Redesigning a nanobody against a TerB family protein

The starting design is a 114-residue nanobody that sits across the helices of its target, a TerB family tellurite resistance protein from Cytophagales, using all three CDR loops and part of its framework. The structures and binding effects described here all come from computation rather than measurement.

Target: MSEEILRLVHQAHALTEQSAATETDYWQRKKMILADLSLHLVQAALRQERPDAQELKRYLFSVLTVADGFLDDVELKPMAEVLLRAATPGQLPQ

Starting binder: DVQLQESGGGLVQAGGSLRLSCAASGSISSLFDIGWWRQAPGKEREFVARILFGRITDLADSVKGRFTISIDSAENTLALQMNRLKPEDTAVYYCFALDTGLYWGQGTQVTVSS

The predicted pose of the binder on its target:
Amino acid sequence: MSEEILRLVHQAHALTEQSAATETDYWQRKKMILADLSLHLVQAALRQERPDAQELKRYLFSVLTVADGFLDDVELKPMAEVLLRAATPGQLPQ
Amino acid sequence: DVQLQESGGGLVQAGGSLRLSCAASGSISSLFDIGWWRQAPGKEREFVARILFGRITDLADSVKGRFTISIDSAENTLALQMNRLKPEDTAVYYCFALDTGLYWGQGTQVTVSS
């Protein structure tokens, strides 16, 4: 089941990656970037029996920072910063 | 571990330009995510620009059309070309890299006078 899902996601990711790299409309490009990162997150969730924590944090950080641009009533940047600190304890810009 | 060092900050008049550079200890083009965040006094850090998977550029809405982000593979540096600068762009600019963890440079001050 996971192997077939990963095969289908790989095919979809090839399309979203191409769109994200070549799209010229600003908001359509942002949308394709969000879609592409979401497919990476599915891969991270299914690639191993226990998903790699650092990989999940990387994709969640990137998803939150893109998604923030689409939300008017919720600020996601503080959440992304929490993930930032948790991923590299003691490595904070001062 | 990735070590990052910013350079190119300074004082510039509104409407002017600056080019920031970020040198990295490892291959920049192989990083998952590399880019720039900034922090103005009394404000939270703000995303500016990034390159995902070495090829997909992503810019904040506030800087689109004015800033350009690029990788110089020969110099192994990340560049941020900032044009038509505004006083609102005044901030400490931090290079960041996402690899095995999140890594930050020390920051470089950009001050835009009116």
């Amino acid at each position: 089941m996971s192997e077939e899902i990963l095969r289908l996601v790989h095919q979809a990711h090839a399309l979203t990656e191409q769109s994200a790299a070549t799209e010229t409309d600003y908001w359509q490009r942002k949308k394709m970037i969000l879609a592409d990162l979401s497919l990476h997150l599915v891969q991270a969730a299914l690639r191993q029996e226990r998903p790699d924590a650092q990989e999940l944090k990387r994709y969640l950080f990137s998803v939150l920072t893109v998604a923030d641009g689409f939300l008017d009533d919720v600020e996601l940047k503080p959440m992304a910063e929490v993930l930032l600190r948790a991923a590299t304890p003691g490595q904070l810009p001062q | 571990d990735v070590q990052l060092q910013e350079s190119g900050g300074g004082l510039v008049q509104a409407g002017g330009s600056l080019r920031l550079s970020c040198a990295a200890s490892g291959s920049i083009s192989s990083l998952f995510d590399i880019g720039w965040w900034r922090q103005a006094p009394g404000k939270e850090r703000e995303f500016v620009a990034r390159i995902l998977f070495g090829r997909i550029t992503d810019l904040a809405d506030s800087v689109k059309g004015r800033f350009t982000i690029s990788i110089d593979s020969a110099e192994n540096t990340l560049a941020l070309q900032m044009n038509r600068l505004k006083p609102e762009d005044t901030a400490v600019y931090y290079c960041f890299a996402l690899d095995t963890g999140l890594y930050w440079g020390q920051g470089t001050q950009v001050t835009v006078s009116s």

Numbering is sequential along each chain, not by an antibody scheme. CDR2 meets target residues from E17 to H40 and reaches target S62 and T65. CDR1 and CDR3 converge on target R58, while framework residues rest against target Y26, F61 and P93. Each round mutates the best design so far, called the reference.

1. D58E lengthens a CDR2 aspartate that forms a salt bridge with target K30 and lies against target I33. How does the variant compare with the reference? It probably underperforms, and is dropped. No reliable binding pose emerges, but since the charge is unchanged, side-chain length seems to matter here.

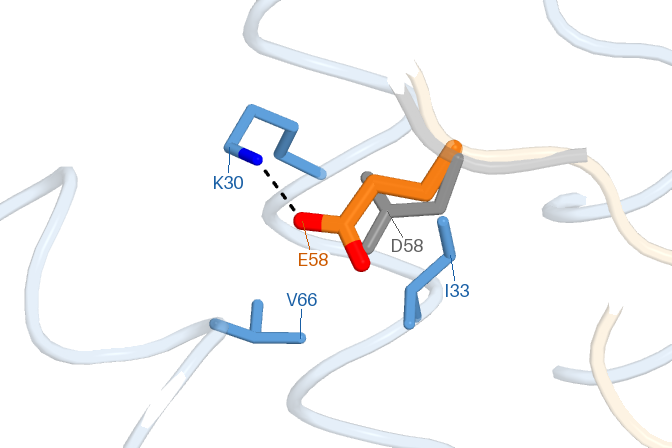
D58E beside target K30, I33 and V66, with the old side chain gray, the new one orange and target residues blue. Here and below, any dashes link polar atoms that lie close in one sampled model; the description keeps to bonds found in a majority of the models.

2. F53L replaces a CDR2 ring resting on target H40 and Y59, and T100S trims a CDR3 residue that grazes target Q54 and R58. Do they make the binder weaker? Yes, weaker by prediction, so neither stays. The pose is uncertain, and either mutation could be responsible.

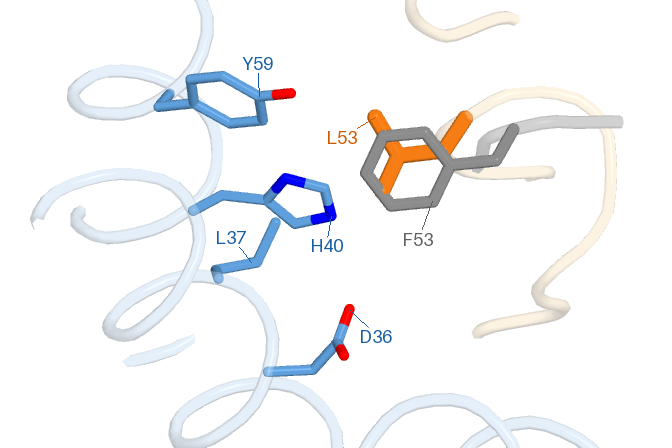
F53L near target L37, H40 and Y59.

3. T100S now accompanies I56T, which changes a CDR2 isoleucine nestled among target E17, A20, A21 and I33. Is this variant worse at binding? Yes, it is predicted to be worse, and is set aside. Its placement is unclear. A smaller, polar threonine may suit that largely nonpolar patch poorly, though T100S could also explain the loss.

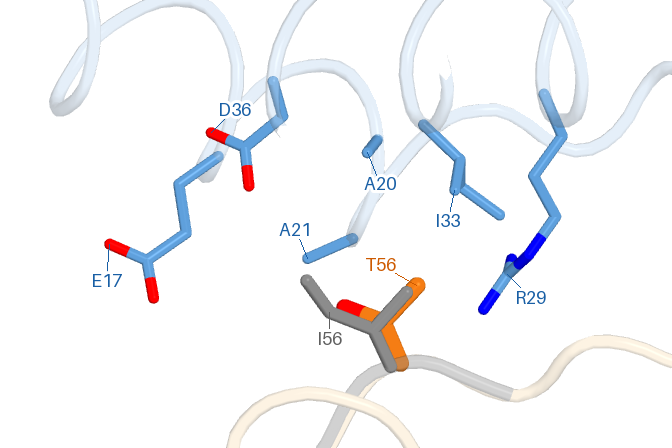
I56T among target E17, A20, A21 and I33.

4. R50Q replaces a CDR2 arginine that hydrogen-bonds to target S62 and T65, and Y103D changes a CDR3 residue with no lasting target contact. Would adopting them improve binding? No, the predicted change is lateral, and the reference stands. Q50 only brushes target T65 and V66, and D103 stays unengaged. Binder F47 takes over from binder W37 against target T65, perhaps offsetting the lost bonds.

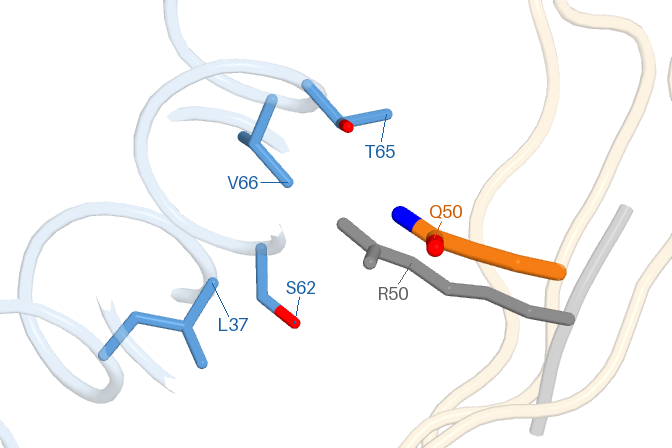
R50Q near target S62, T65 and V66.

5. F32Y adds a hydroxyl to a CDR1 ring lying on target R58 and Y59, while R50K replaces the arginine bonded to target S62 and T65. Does the pair strengthen, weaken or preserve binding? It weakens it, by this estimate, and is discarded. With no dependable pose, neither conservative swap can be singled out.

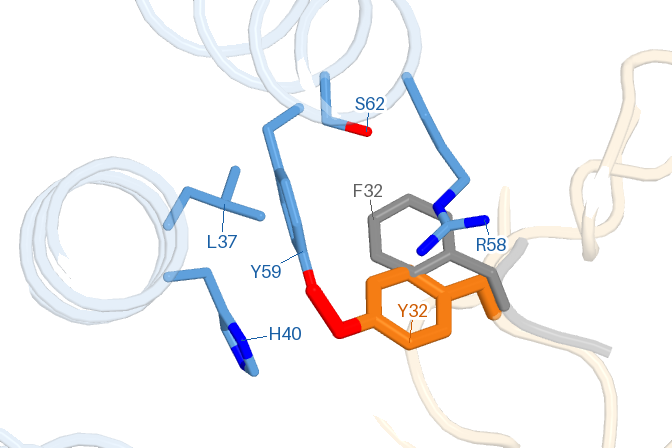
F32Y near target H40, R58 and Y59.

6. T57D changes a CDR2 threonine that hydrogen-bonds to target R29 through both backbone and side chain. How does it fare? It probably matches the reference, which stays. D57 keeps the backbone bond and forms a salt bridge with target R29, while binder W37 shifts from target F61 to K77 and binder R50 loses packing against target S62. The cost of stripping water from the charges may cancel their attraction.

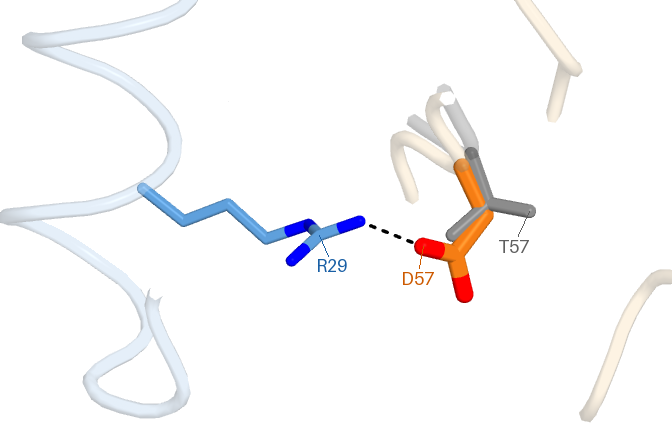
T57D beside target R29.

7. R50Y puts a ring in place of the arginine bonded to target S62 and T65, and D99W enlarges a CDR3 residue whose backbone bonds to target R58. Is binding weaker? Yes, it is expected to be, and both are dropped. The pose is unresolved, so crowding by either ring is only a guess.

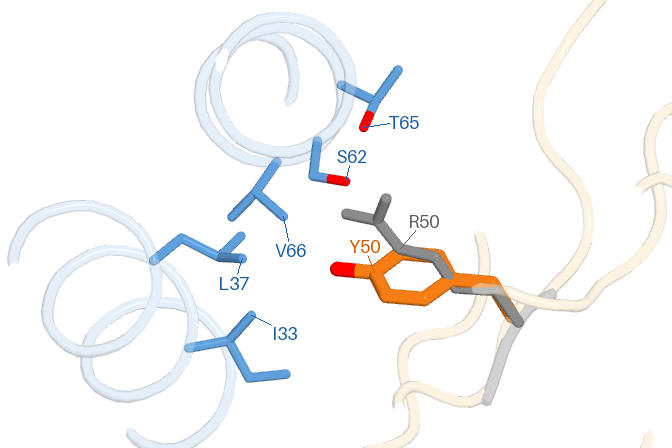
R50Y laid onto the earlier design's pose, near target S62, T65 and V66.

8. T57Y gives the binder an aromatic side chain where threonine hydrogen-bonds to target R29. Is it worse at binding? No, it is predicted to be better, and becomes the reference. Y57 retains the backbone bond and lies against target R29. Binder W37 and R50 shift their contacts just as with T57D, so the gain likely comes from the broad ring meeting the arginine.

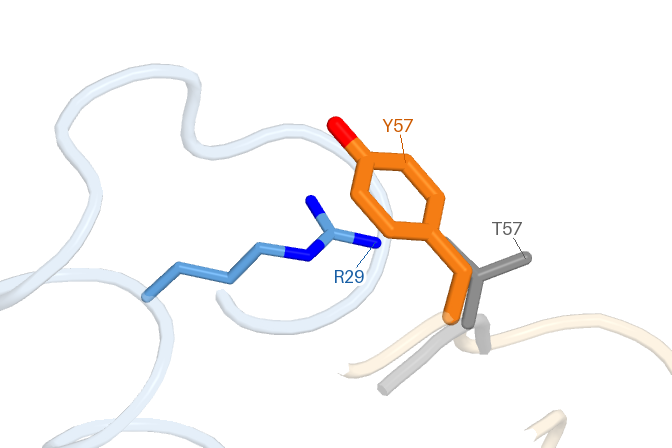
T57Y beside target R29.

9. L52H alters a CDR2 leucine that lightly touches target I33, L37 and S62, and Y103N alters a CDR3 tyrosine now skimming target T88 and P89. Would switching improve binding? No, the prediction is a large setback, and the reference holds. No clear pose emerges. Polar histidine may be unwelcome among those nonpolar neighbours, although Y103N may contribute.

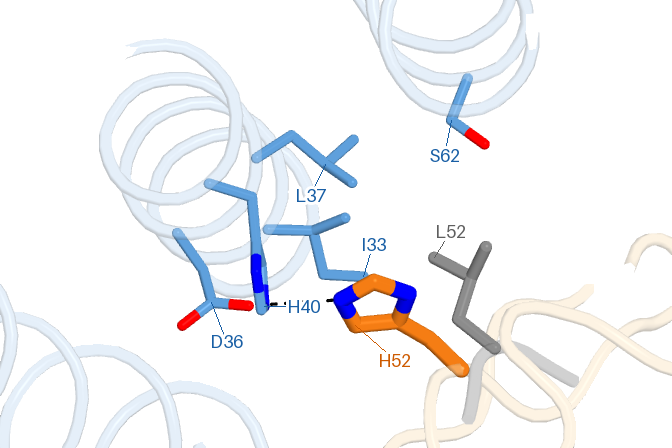
L52H near target I33, L37 and S62.

10. L52F alone enlarges the same leucine beside target I33, L37 and S62. Does it strengthen, weaken or preserve binding? By this estimate it weakens it greatly, so leucine stays. The variant cannot be placed reliably, but phenylalanine is also hydrophobic, which suggests a limit on size or shape.

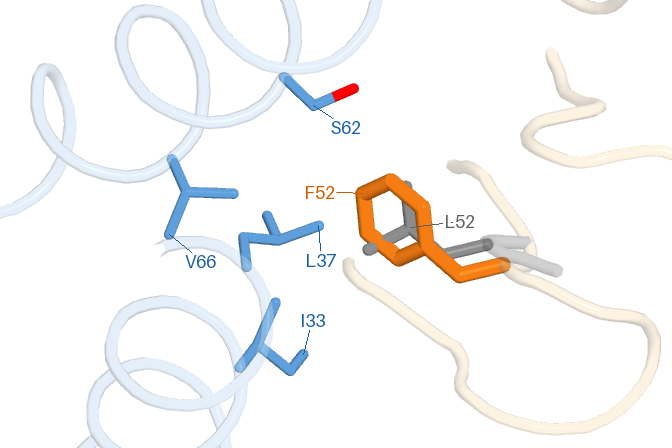
L52F near target I33, L37, S62 and V66.

11. R55H replaces a CDR2 arginine salt-bridged to target E17, and L102F enlarges a CDR3 leucine against target F61 and L84. How does this pair compare? It probably outperforms the reference, and both carry forward. H55 touches and hydrogen-bonds to target E17, while F102 additionally reaches target A87. Among other shifts, binder D33 loses its hydrogen bond to target S62, and binder R45 its salt bridge to target E81. Fuller nonpolar packing may help, but the credit cannot be divided.

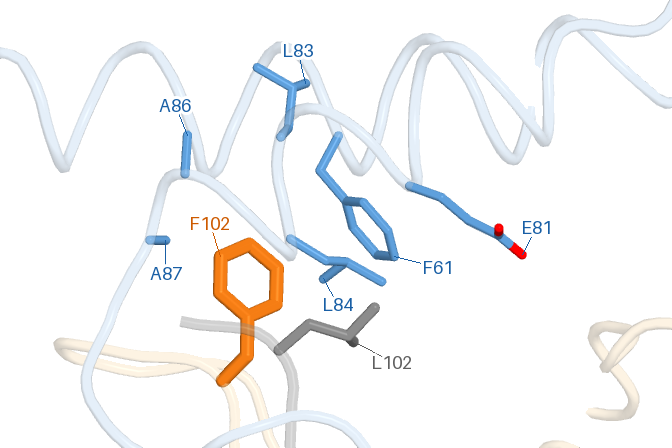
L102F near target F61, L84 and A87.

12. D33Q changes a CDR1 aspartate now only grazing target S62, and F96I changes a CDR3 ring against target F61 and L84. Do they make the binder weaker? No, stronger as modelled, and this becomes the reference. Q33 hydrogen-bonds to target S62, I96 keeps contact with target L84, and binder R45 regains its salt bridge. Glutamine's longer reach may help, as may extra room around binder F102.

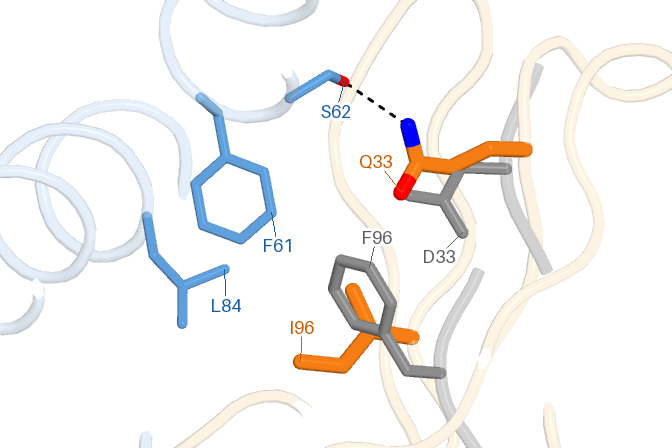
F96I and D33Q with target F61, S62 and L84.

13. Y57V removes the CDR2 ring on target R29, and D58E lengthens the aspartate against target K30 and I33. Is the variant worse at binding? Yes, far worse by prediction, and it is dropped. It has no trustworthy pose. Earlier rounds favor both original residues, so the two losses plausibly add up.

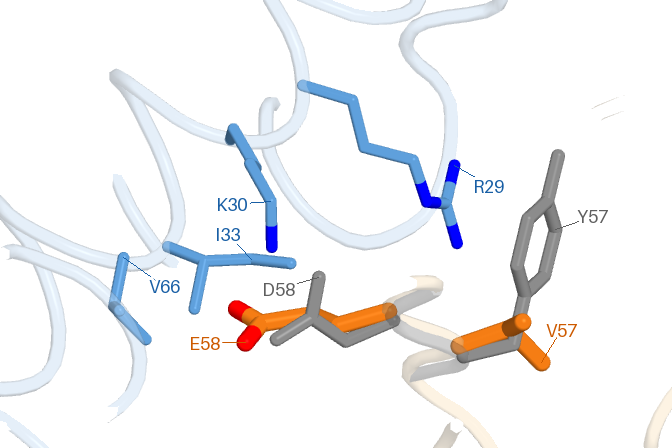
D58E and Y57V laid onto the earlier design's pose, near target R29, K30 and I33.

14. F53G removes a CDR2 side chain now resting on target L37 and H40. Would taking this variant improve binding? Yes, an improvement is predicted, and it becomes the reference. G53 makes no persistent contact, but binder F32 picks up target L37 and H40, and binder I56 gains target E17. Glycine may free space or let the loop bend in a way that leucine would not.

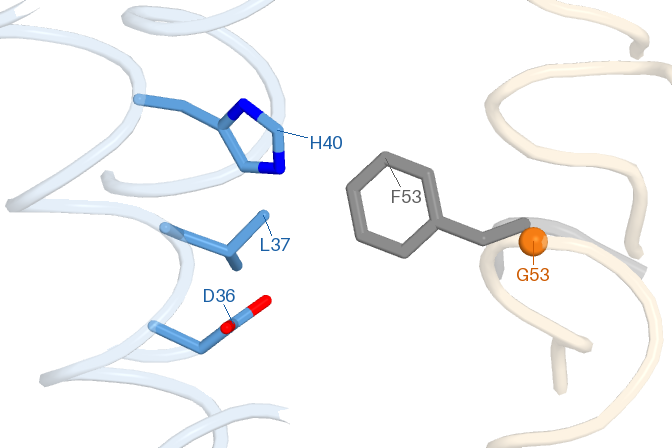
F53G near target D36, L37 and H40.

15. D99T replaces the CDR3 aspartate whose backbone hydrogen-bonds to target R58. Does it strengthen, weaken or preserve binding? It preserves it, by this estimate, and the reference is unchanged. T99 makes the same bond, probably because a backbone contact depends little on this side-chain swap.

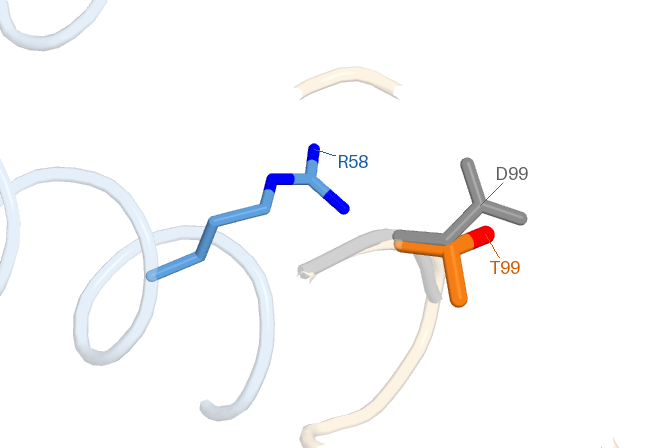
D99T beside target R58.

16. D58N neutralizes the CDR2 partner of target K30, and L98P replaces a CDR3 leucine against target R58 and F61. How does the variant fare? It probably falls far below the reference, and is discarded. No convincing pose is found. Losing the salt bridge could hurt, as could proline's constraint on the loop.

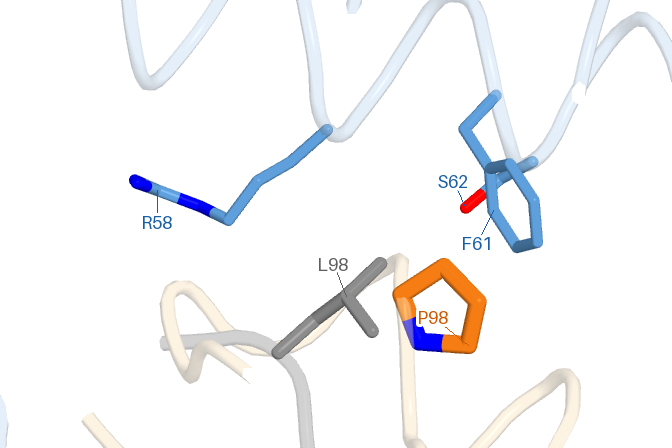
L98P near target R58, F61 and S62.

17. F102I shrinks the CDR3 ring that now spans target K57, R58, F61, L84, A87 and T88. Does it make the binder weaker? Yes, as computed, so phenylalanine remains. I102 gains a backbone hydrogen bond with target A87 but loses target K57 and T88, and binder F32 leaves target R58. The ring's wider coverage appears to be worth more than the new bond.

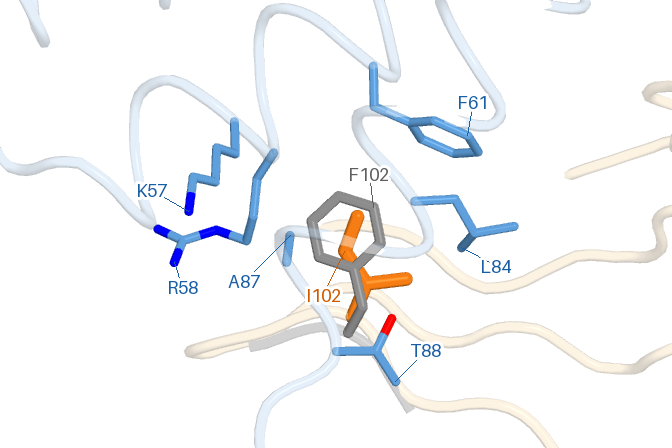
F102I among target K57, R58, F61, L84, A87 and T88.

The best design overall comes from round 14. It carries D33Q, F53G, R55H, T57Y, F96I and L102F, has a confidently modelled interface, and is predicted to bind far better than the start.

Final binder: DVQLQESGGGLVQAGGSLRLSCAASGSISSLFQIGWWRQAPGKEREFVARILGGHIYDLADSVKGRFTISIDSAENTLALQMNRLKPEDTAVYYCIALDTGFYWGQGTQVTVSS

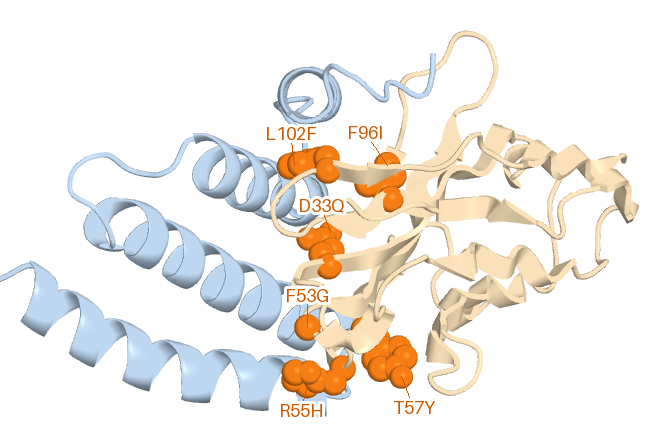
The final complex, with the target pale blue, the binder pale orange and side chains that differ from the start as orange spheres.

What does this target want from a binder? In CDR2, the predictions favor tyrosine at 57 against target R29, a short acidic side chain at 58 for target K30, leucine at 52 beside target I33, and glycine at 53, with binder F32 covering target L37 and H40. In CDR3 they favor an aromatic ring at 102 across target F61, L84 and A87. Binder Q33, H55 and I96, and the retention of nonpolar I56 and L98, have support only from paired mutations.

The predictions argue against enlarging binder L52, lengthening D58 or trading F102 for isoleucine. A new salt bridge at binder position 57 brings no predicted gain, whereas removing the contacting ring at 53 does, so each side chain is best judged together with its neighbours.